The target is a bacterial guanylate cyclase domain-containing protein, and the sequence used here may represent a single domain of it.

Target sequence: MTEQVLKRKLAAILSADVEGYSRLMSDDEESTIRTLTIYRSAMTTLIQQHRGRVVDAPGDNLLAEFTSAVDAITGAVEIQRELAEKNAELSGERKMHLRIGVNVGDVVEEEDRIYGDGVNIAARIQEAAESGSVFVKRTKW

The site combines a largely nonpolar helical face with neighboring strands that carry both nonpolar and charged side chains. The binder is a 115-residue nanobody (VHH).

Starting design: QVQLQESGGGLVQAGGSLRLSCAASGSISSIYIMTWYRQAPGKQREWVATMDSDGATGYASSVEGRFTLSRDNAKNTVYLQMNSLKPEDTAVYYCNLLQGVGSYWGQGTQVTVSS

Predicted starting complex, target first:
Amino acid sequence: MTEQVLKRKLAAILSADVEGYSRLMSDDEESTIRTLTIYRSAMTTLIQQHRGRVVDAPGDNLLAEFTSAVDAITGAVEIQRELAEKNAELSGERKMHLRIGVNVGDVVEEEDRIYGDGVNIAARIQEAAESGSVFVKRTKW
Amino acid sequence: QVQLQESGGGLVQAGGSLRLSCAASGSISSIYIMTWYRQAPGKQREWVATMDSDGATGYASSVEGRFTLSRDNAKNTVYLQMNSLKPEDTAVYYCNLLQGVGSYWGQGTQVTVSS
Repeated sequence: MTEQVLKRKLAAILSADVEGYSRLMSDDEESTIRTLTIYRSAMTTLIQQHRGRVVDAPGDNLLAEFTSAVDAITGAVEIQRELAEKNAELSGERKMHLRIGVNVGDVVEEEDRIYGDGVNIAARIQEAAESGSVFVKRTKW
Repeated sequence: QVQLQESGGGLVQAGGSLRLSCAASGSISSIYIMTWYRQAPGKQREWVATMDSDGATGYASSVEGRFTLSRDNAKNTVYLQMNSLKPEDTAVYYCNLLQGVGSYWGQGTQVTVSS
């Protein structure tokens, strides 16, 4: 007998923001907005390529969910690599460095939806990450 | 509650191979993530490869195609097969286990690739 209304699986929440965003905006608002738009578009593409989904992107923040923790970690690392390449085209003061956190936890999956409180936790983790790196933590949701 | 032991490092010529092991002891969950990182002197720690308890794997672009993860569930051990080694692969390799709310690290194993 196979029944399965709810599955528990290992999933992840990715959270990113820009280091020193206020300073970048104060120095050159137009350039900062242009760079953020380009970088967020690249991030969204990479997240989708790793089977993730952006769930919110307020201000300089970006929040994504993944049904696979491996995909989230791999995607986060690929984002940092691609953004480092894009930063090479900018002068040092205009470079935009991201802090990315990946919070991994148990979630309950119903069809293609994910339930859990990991989203709030991932946002707090990104504040501790070093610029240009990925911080990974496992939390029980 | 969980202890990790890396092994298999050593000195090898460029183009050679090594297999690293990360053996876990203690209470091992059926749901976990095992990750290899490496750190060369004077550099930041670098992600190398990740495997979850379902067997899904991911690799850094610098090692993809050359490094392969595998595991032996009976021994609670994850392996990193490293082929076509380059001097740039020289580092201390660390394994990390995430399960429950815990993050566990081994002490590292040195890999040195001579030209």

Numbering runs sequentially along each chain and follows no antibody scheme. All structures and binding outcomes described here come from computation, not from experiment.

At the start, binder I33 in CDR1 sits among target L10, A69, I73 and V104, while binder I31 touches L10 and makes a backbone hydrogen bond to target R138. Framework W47 lies against the target's helical residues I73, T74 and V77, and CDR2 meets target V70. Each step is compared with the working design, the best one found up to that point.

Step 1 combines D to F at position 52 in CDR2 with L to I at position 98 in CDR3, and predicted binding is weaker. Beforehand, D52 rests on target V70 and L98 grazes target V136 and R138. The variant cannot be placed reliably on the target, and the effects of the two substitutions cannot be separated.

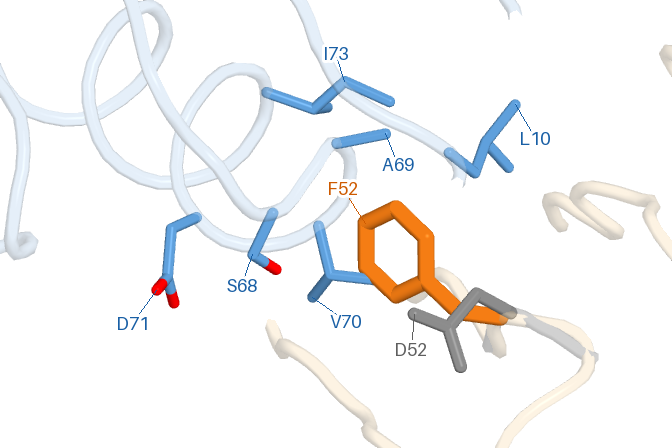
D to F at position 52, overlaid on the earlier pose near target A69, V70 and D71, with the old side chain gray, the new one orange and target residues blue. The close-ups each come from a single predicted structure, whose polar contacts are dashed; some don't hold up in repeat predictions, and the text doesn't count them.

In step 2, T to Y at position 50 is computed to be unfavorable. This CDR2 threonine only brushes target V70 and I73. A tyrosine ring may be too large for the space beside the helix, although there is no dependable pose to confirm this.

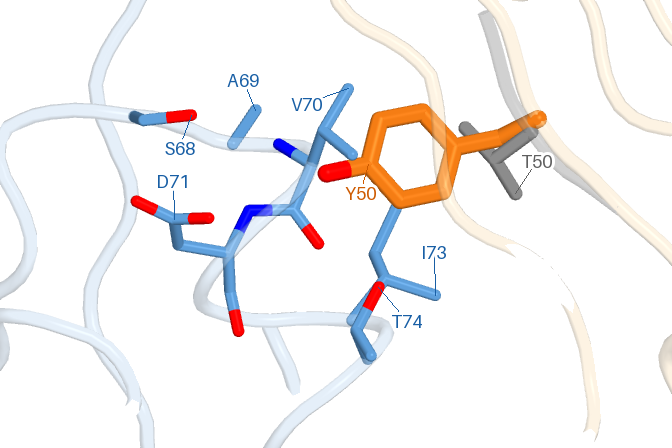
T to Y at position 50, overlaid on the earlier pose near target V70, I73 and T74.

Step 3 makes D to Y at position 52 alone, and computed binding goes down. The aspartate lies against target V70, whereas the placement of the variant is uncertain. Together with step 1, this suggests that a nonpolar neighbor is not enough to make an aromatic ring suitable here.

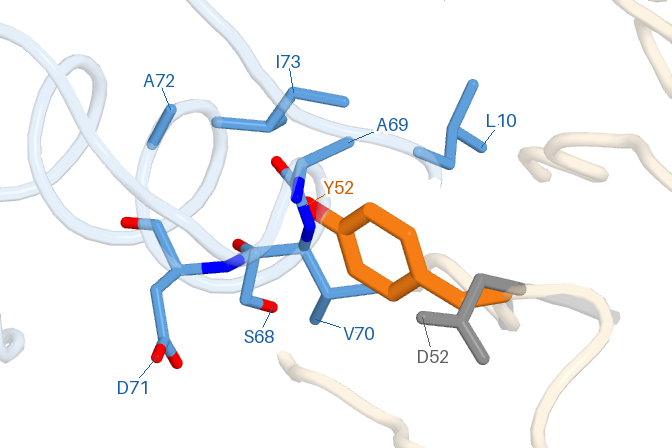
D to Y at position 52, overlaid on the earlier pose near target A69, V70 and D71.

With L to D at position 98 in step 4, predicted binding is weaker. Leucine lightly touches target V136 and R138, and the variant has no reliable pose. Aspartate could in principle pair with the arginine, but losing leucine's nonpolar shape may cost more.

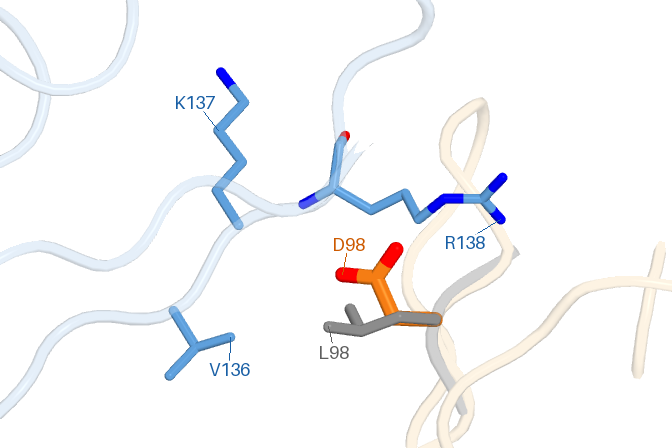
L to D at position 98, overlaid on the earlier pose beside target V136, K137 and R138.

Step 5 pairs I to T at position 33 with G to L at position 100, a combination computed to be unfavorable. I33 occupies the target's nonpolar patch around L10 and V104, while G100 in CDR3 skims target R138 and T139. The new contacts are uncertain. A smaller, more polar threonine plausibly covers the patch less well, but the leucine may also contribute.

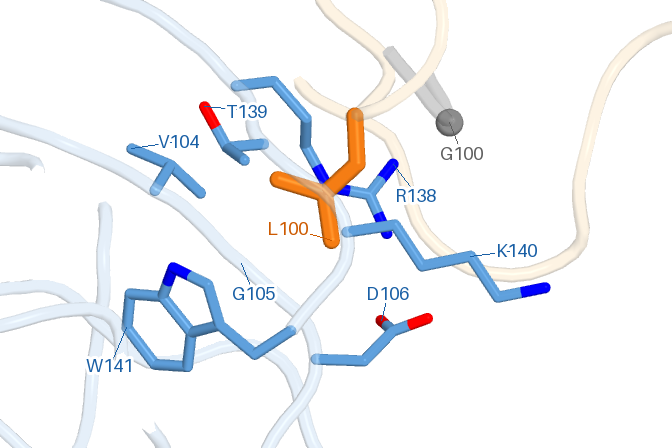
G to L at position 100, overlaid on the earlier pose near target D106, R138 and T139.

Step 6 introduces I to S at position 33 and G to L at position 58, and computed binding falls. G58 in CDR2 makes only marginal contact with target V70 and T74. Serine may leave the nonpolar patch uncovered, or leucine may crowd the helix; with two substitutions and no trustworthy pose, the cause remains open.

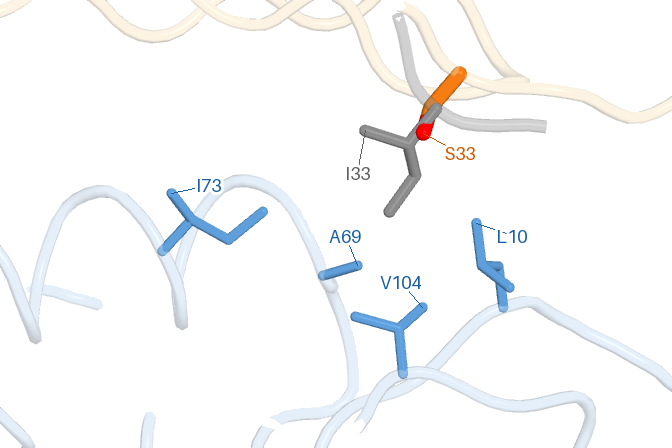
I to S at position 33, overlaid on the earlier pose among target L10, A69, I73 and V104.

In step 7, G to D at position 100 makes predicted binding stronger, and the substitution enters the working design. Glycine scarcely reaches target R138 and T139, while the aspartate lies close to target D106. Like charges should repel, so this contact does not explain the gain. Attraction to nearby R138 is one possibility.

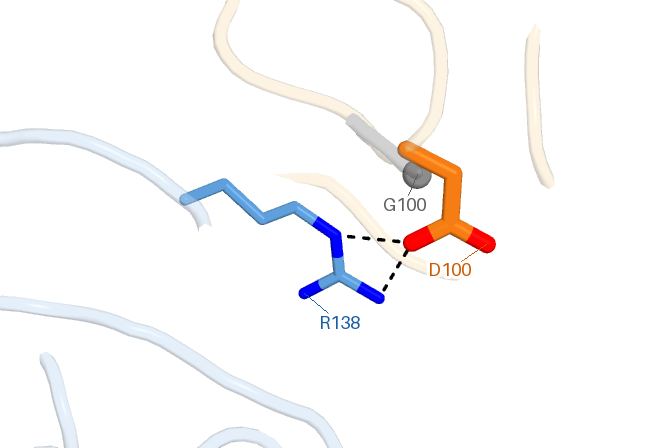
G to D at position 100, shown with target R138.

Step 8, L to F at position 98, lowers computed binding. In the working design, leucine now rests against target R138. Phenylalanine extends that contact to V136 and K137, and binder I31 also gains packing against R138, but binder I33 loses target L10. The larger ring may add local contact at the expense of the fit on the nonpolar patch.

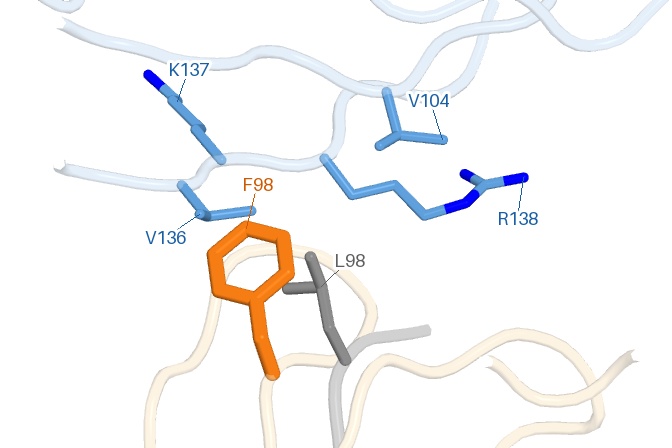
L to F at position 98, shown with target V104, V136, K137 and R138.

The substitution in step 9, I to L at position 33, is computed to be favorable and is carried forward. Both side chains touch target L10 and V104, but leucine reaches A69 where isoleucine reached I73. The two have the same size and nonpolar character, so the gain probably reflects a branching pattern better matched to the patch.

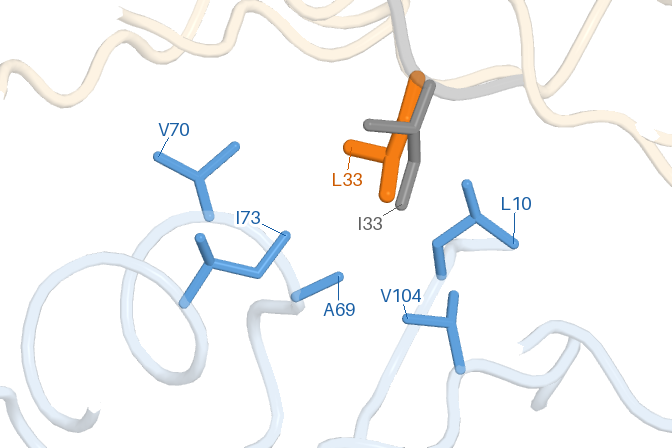
I to L at position 33, shown with target L10, A69, I73 and V104.

Step 10 applies L to Q at position 98 and D to G at position 100, and predicted binding weakens. Glutamine trades leucine's packing against target V104 and R138 for contact with K137 and a hydrogen bond to the V136 backbone. Position 100 touches the target only lightly in either form. Because this also undoes step 7, the decline cannot be assigned to glutamine alone.

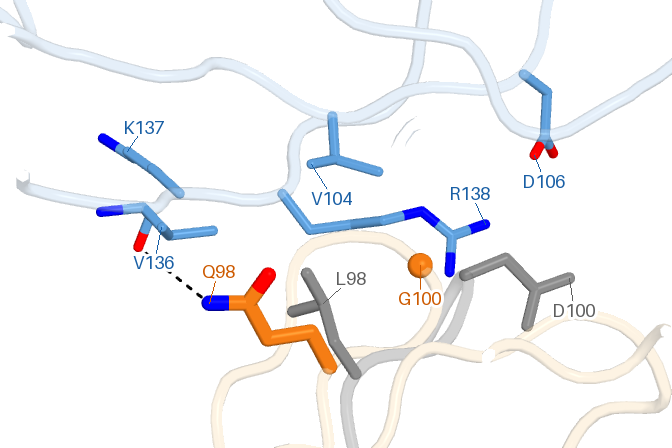
L to Q at position 98 and D to G at position 100, shown with target V104, D106, V136, K137 and R138.

With Q to W at position 99 in step 11, computed binding goes down sharply. Either side chain at this CDR3 position merely grazes target R138. The differences lie in CDR1, where Y32 gains contact with R138, but I31 loses target L10 and L33 loses both L10 and V104. The bulky ring appears to shift the binder off its nonpolar anchor.

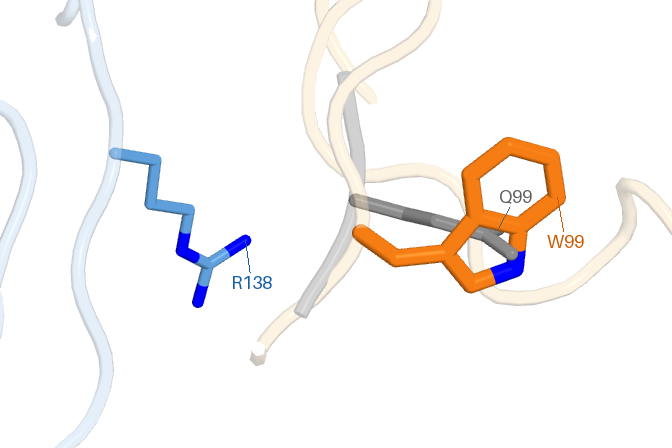
Q to W at position 99, shown with target R138.

Step 12 joins T to I at position 57 in CDR2 with Q to D at position 99, giving weaker predicted binding. The two positions remain in only faint contact with target V70 and R138, respectively. Elsewhere, binder Y32, T50 and L98 pick up target L10, I73 and K137, in that order, while binder I31 and L33 lose L10, and L33 also loses V104. The added contacts apparently do not compensate for the lost ones.

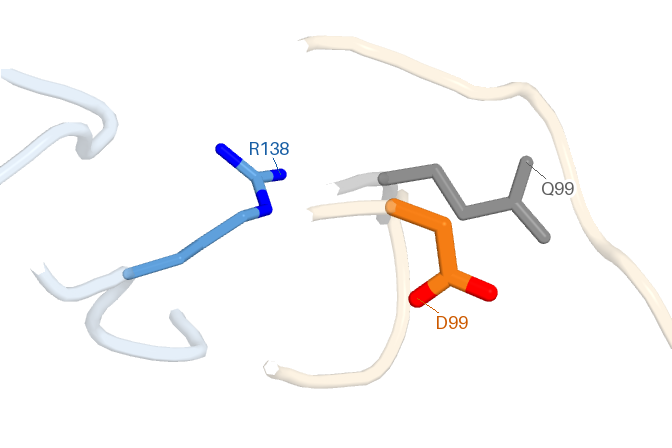
Q to D at position 99, shown with target R138.

In step 13, G to I at position 58 is computed to be strongly unfavorable. The glycine just reaches target V70 and T74, and the variant has no well-defined placement. This result, consistent with step 6, suggests that there is little room for a bulky side chain facing the helix, or that the binder needs glycine's backbone flexibility.

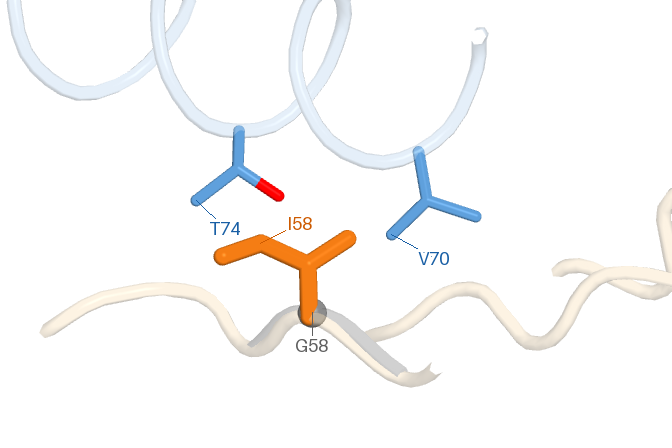
G to I at position 58, overlaid on the earlier pose beside target V70 and T74.

Step 14 changes D to N at position 52, and predicted binding is far weaker. Aspartate sits against target V70, whereas the variant yields no reliable pose. Since asparagine is nearly the same size, bulk cannot explain every loss at this position. All three replacements remove the negative charge, which may therefore matter, although the V70 contact does not show why.

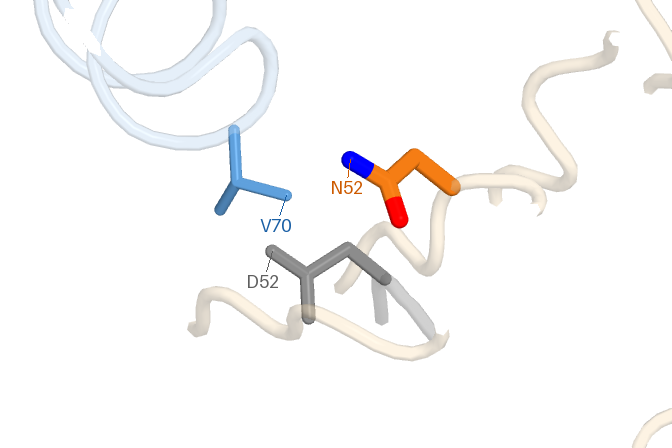
D to N at position 52, shown with target V70.

Step 15 combines I to N at position 31 with Y to D at position 32, and computed binding goes up; both join the working design. I31 touches target R8 and L10. Asparagine gives up R8 but keeps L10, adding a hydrogen bond to target D106 and a backbone hydrogen bond to R138. Binder L98 also gains a backbone hydrogen bond to R138. D32 brushes L10, as the tyrosine did, and now also R138, whose charge it may complement. The new polar network plausibly accounts for the gain, but neither substitution is tested alone.

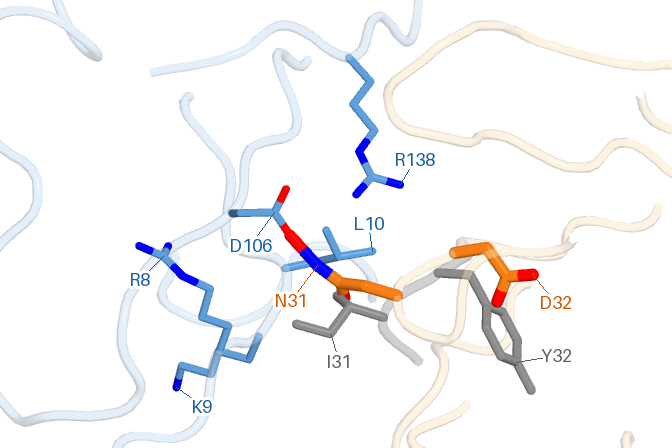
I to N at position 31 and Y to D at position 32, shown with target R8, L10, D106 and R138.

Step 16 makes Q to W at position 99 in the updated working design, and predicted binding is much weaker. Whereas glutamine hardly contacts target R138, tryptophan now lies against target I73, V77 and V136. Binder N31 gains packing against R138 but loses L10 and its hydrogen bond to D106, and binder L33 loses L10 too. As in step 11, disruption of CDR1 is the likely cost, even though the ring finds nonpolar partners this time.

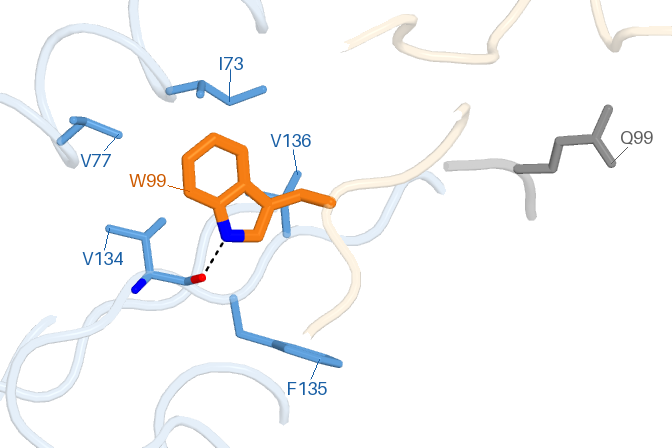
Q to W at position 99, with the earlier binder overlaid on the new pose near target I73, V77 and V136.

The best design overall comes from step 15. It carries I to N at position 31, Y to D at position 32, I to L at position 33 and G to D at position 100. Its predicted binding is far stronger than that of the starting design, and its interface is modelled with confidence.

Final design: QVQLQESGGGLVQAGGSLRLSCAASGSISSNDLMTWYRQAPGKQREWVATMDSDGATGYASSVEGRFTLSRDNAKNTVYLQMNSLKPEDTAVYYCNLLQDVGSYWGQGTQVTVSS

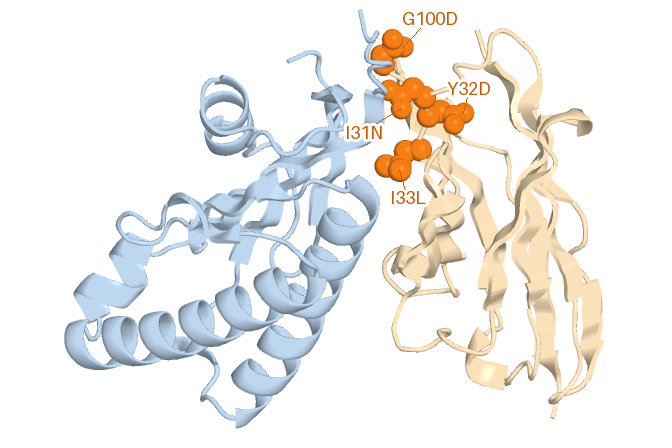
The final complex, with the target pale blue, the binder pale orange and the side chains that differ from the start drawn as orange spheres.

Against this target, the predictions favor a binder anchored through CDR1. Position 33 suits an aliphatic side chain, with leucine the best of those tried, resting on target L10 and A69. Asparagine at position 31, introduced together with aspartate at 32, keeps the L10 contact while hydrogen bonding to target D106 and R138. In CDR3, leucine at 98 holds R138 through packing and a backbone hydrogen bond, and aspartate is preferred to glycine at 100. Along the helix, binder D52 meets target V70 and is favored even over asparagine. Framework W47 covers target I73, T74 and V77, and framework S61 hydrogen bonds to target R81, although neither position is varied.

The predictions disfavor aromatic replacements at binder positions 50, 52, 98 and 99, bulk at 58 and aspartate at 98. Small polar residues at 33 also look unsuitable, though that evidence comes only from paired substitutions. Above all, they favor keeping binder positions 31 and 33 seated on target L10: every variant seen to give up either contact has weaker predicted binding, whatever it gains elsewhere.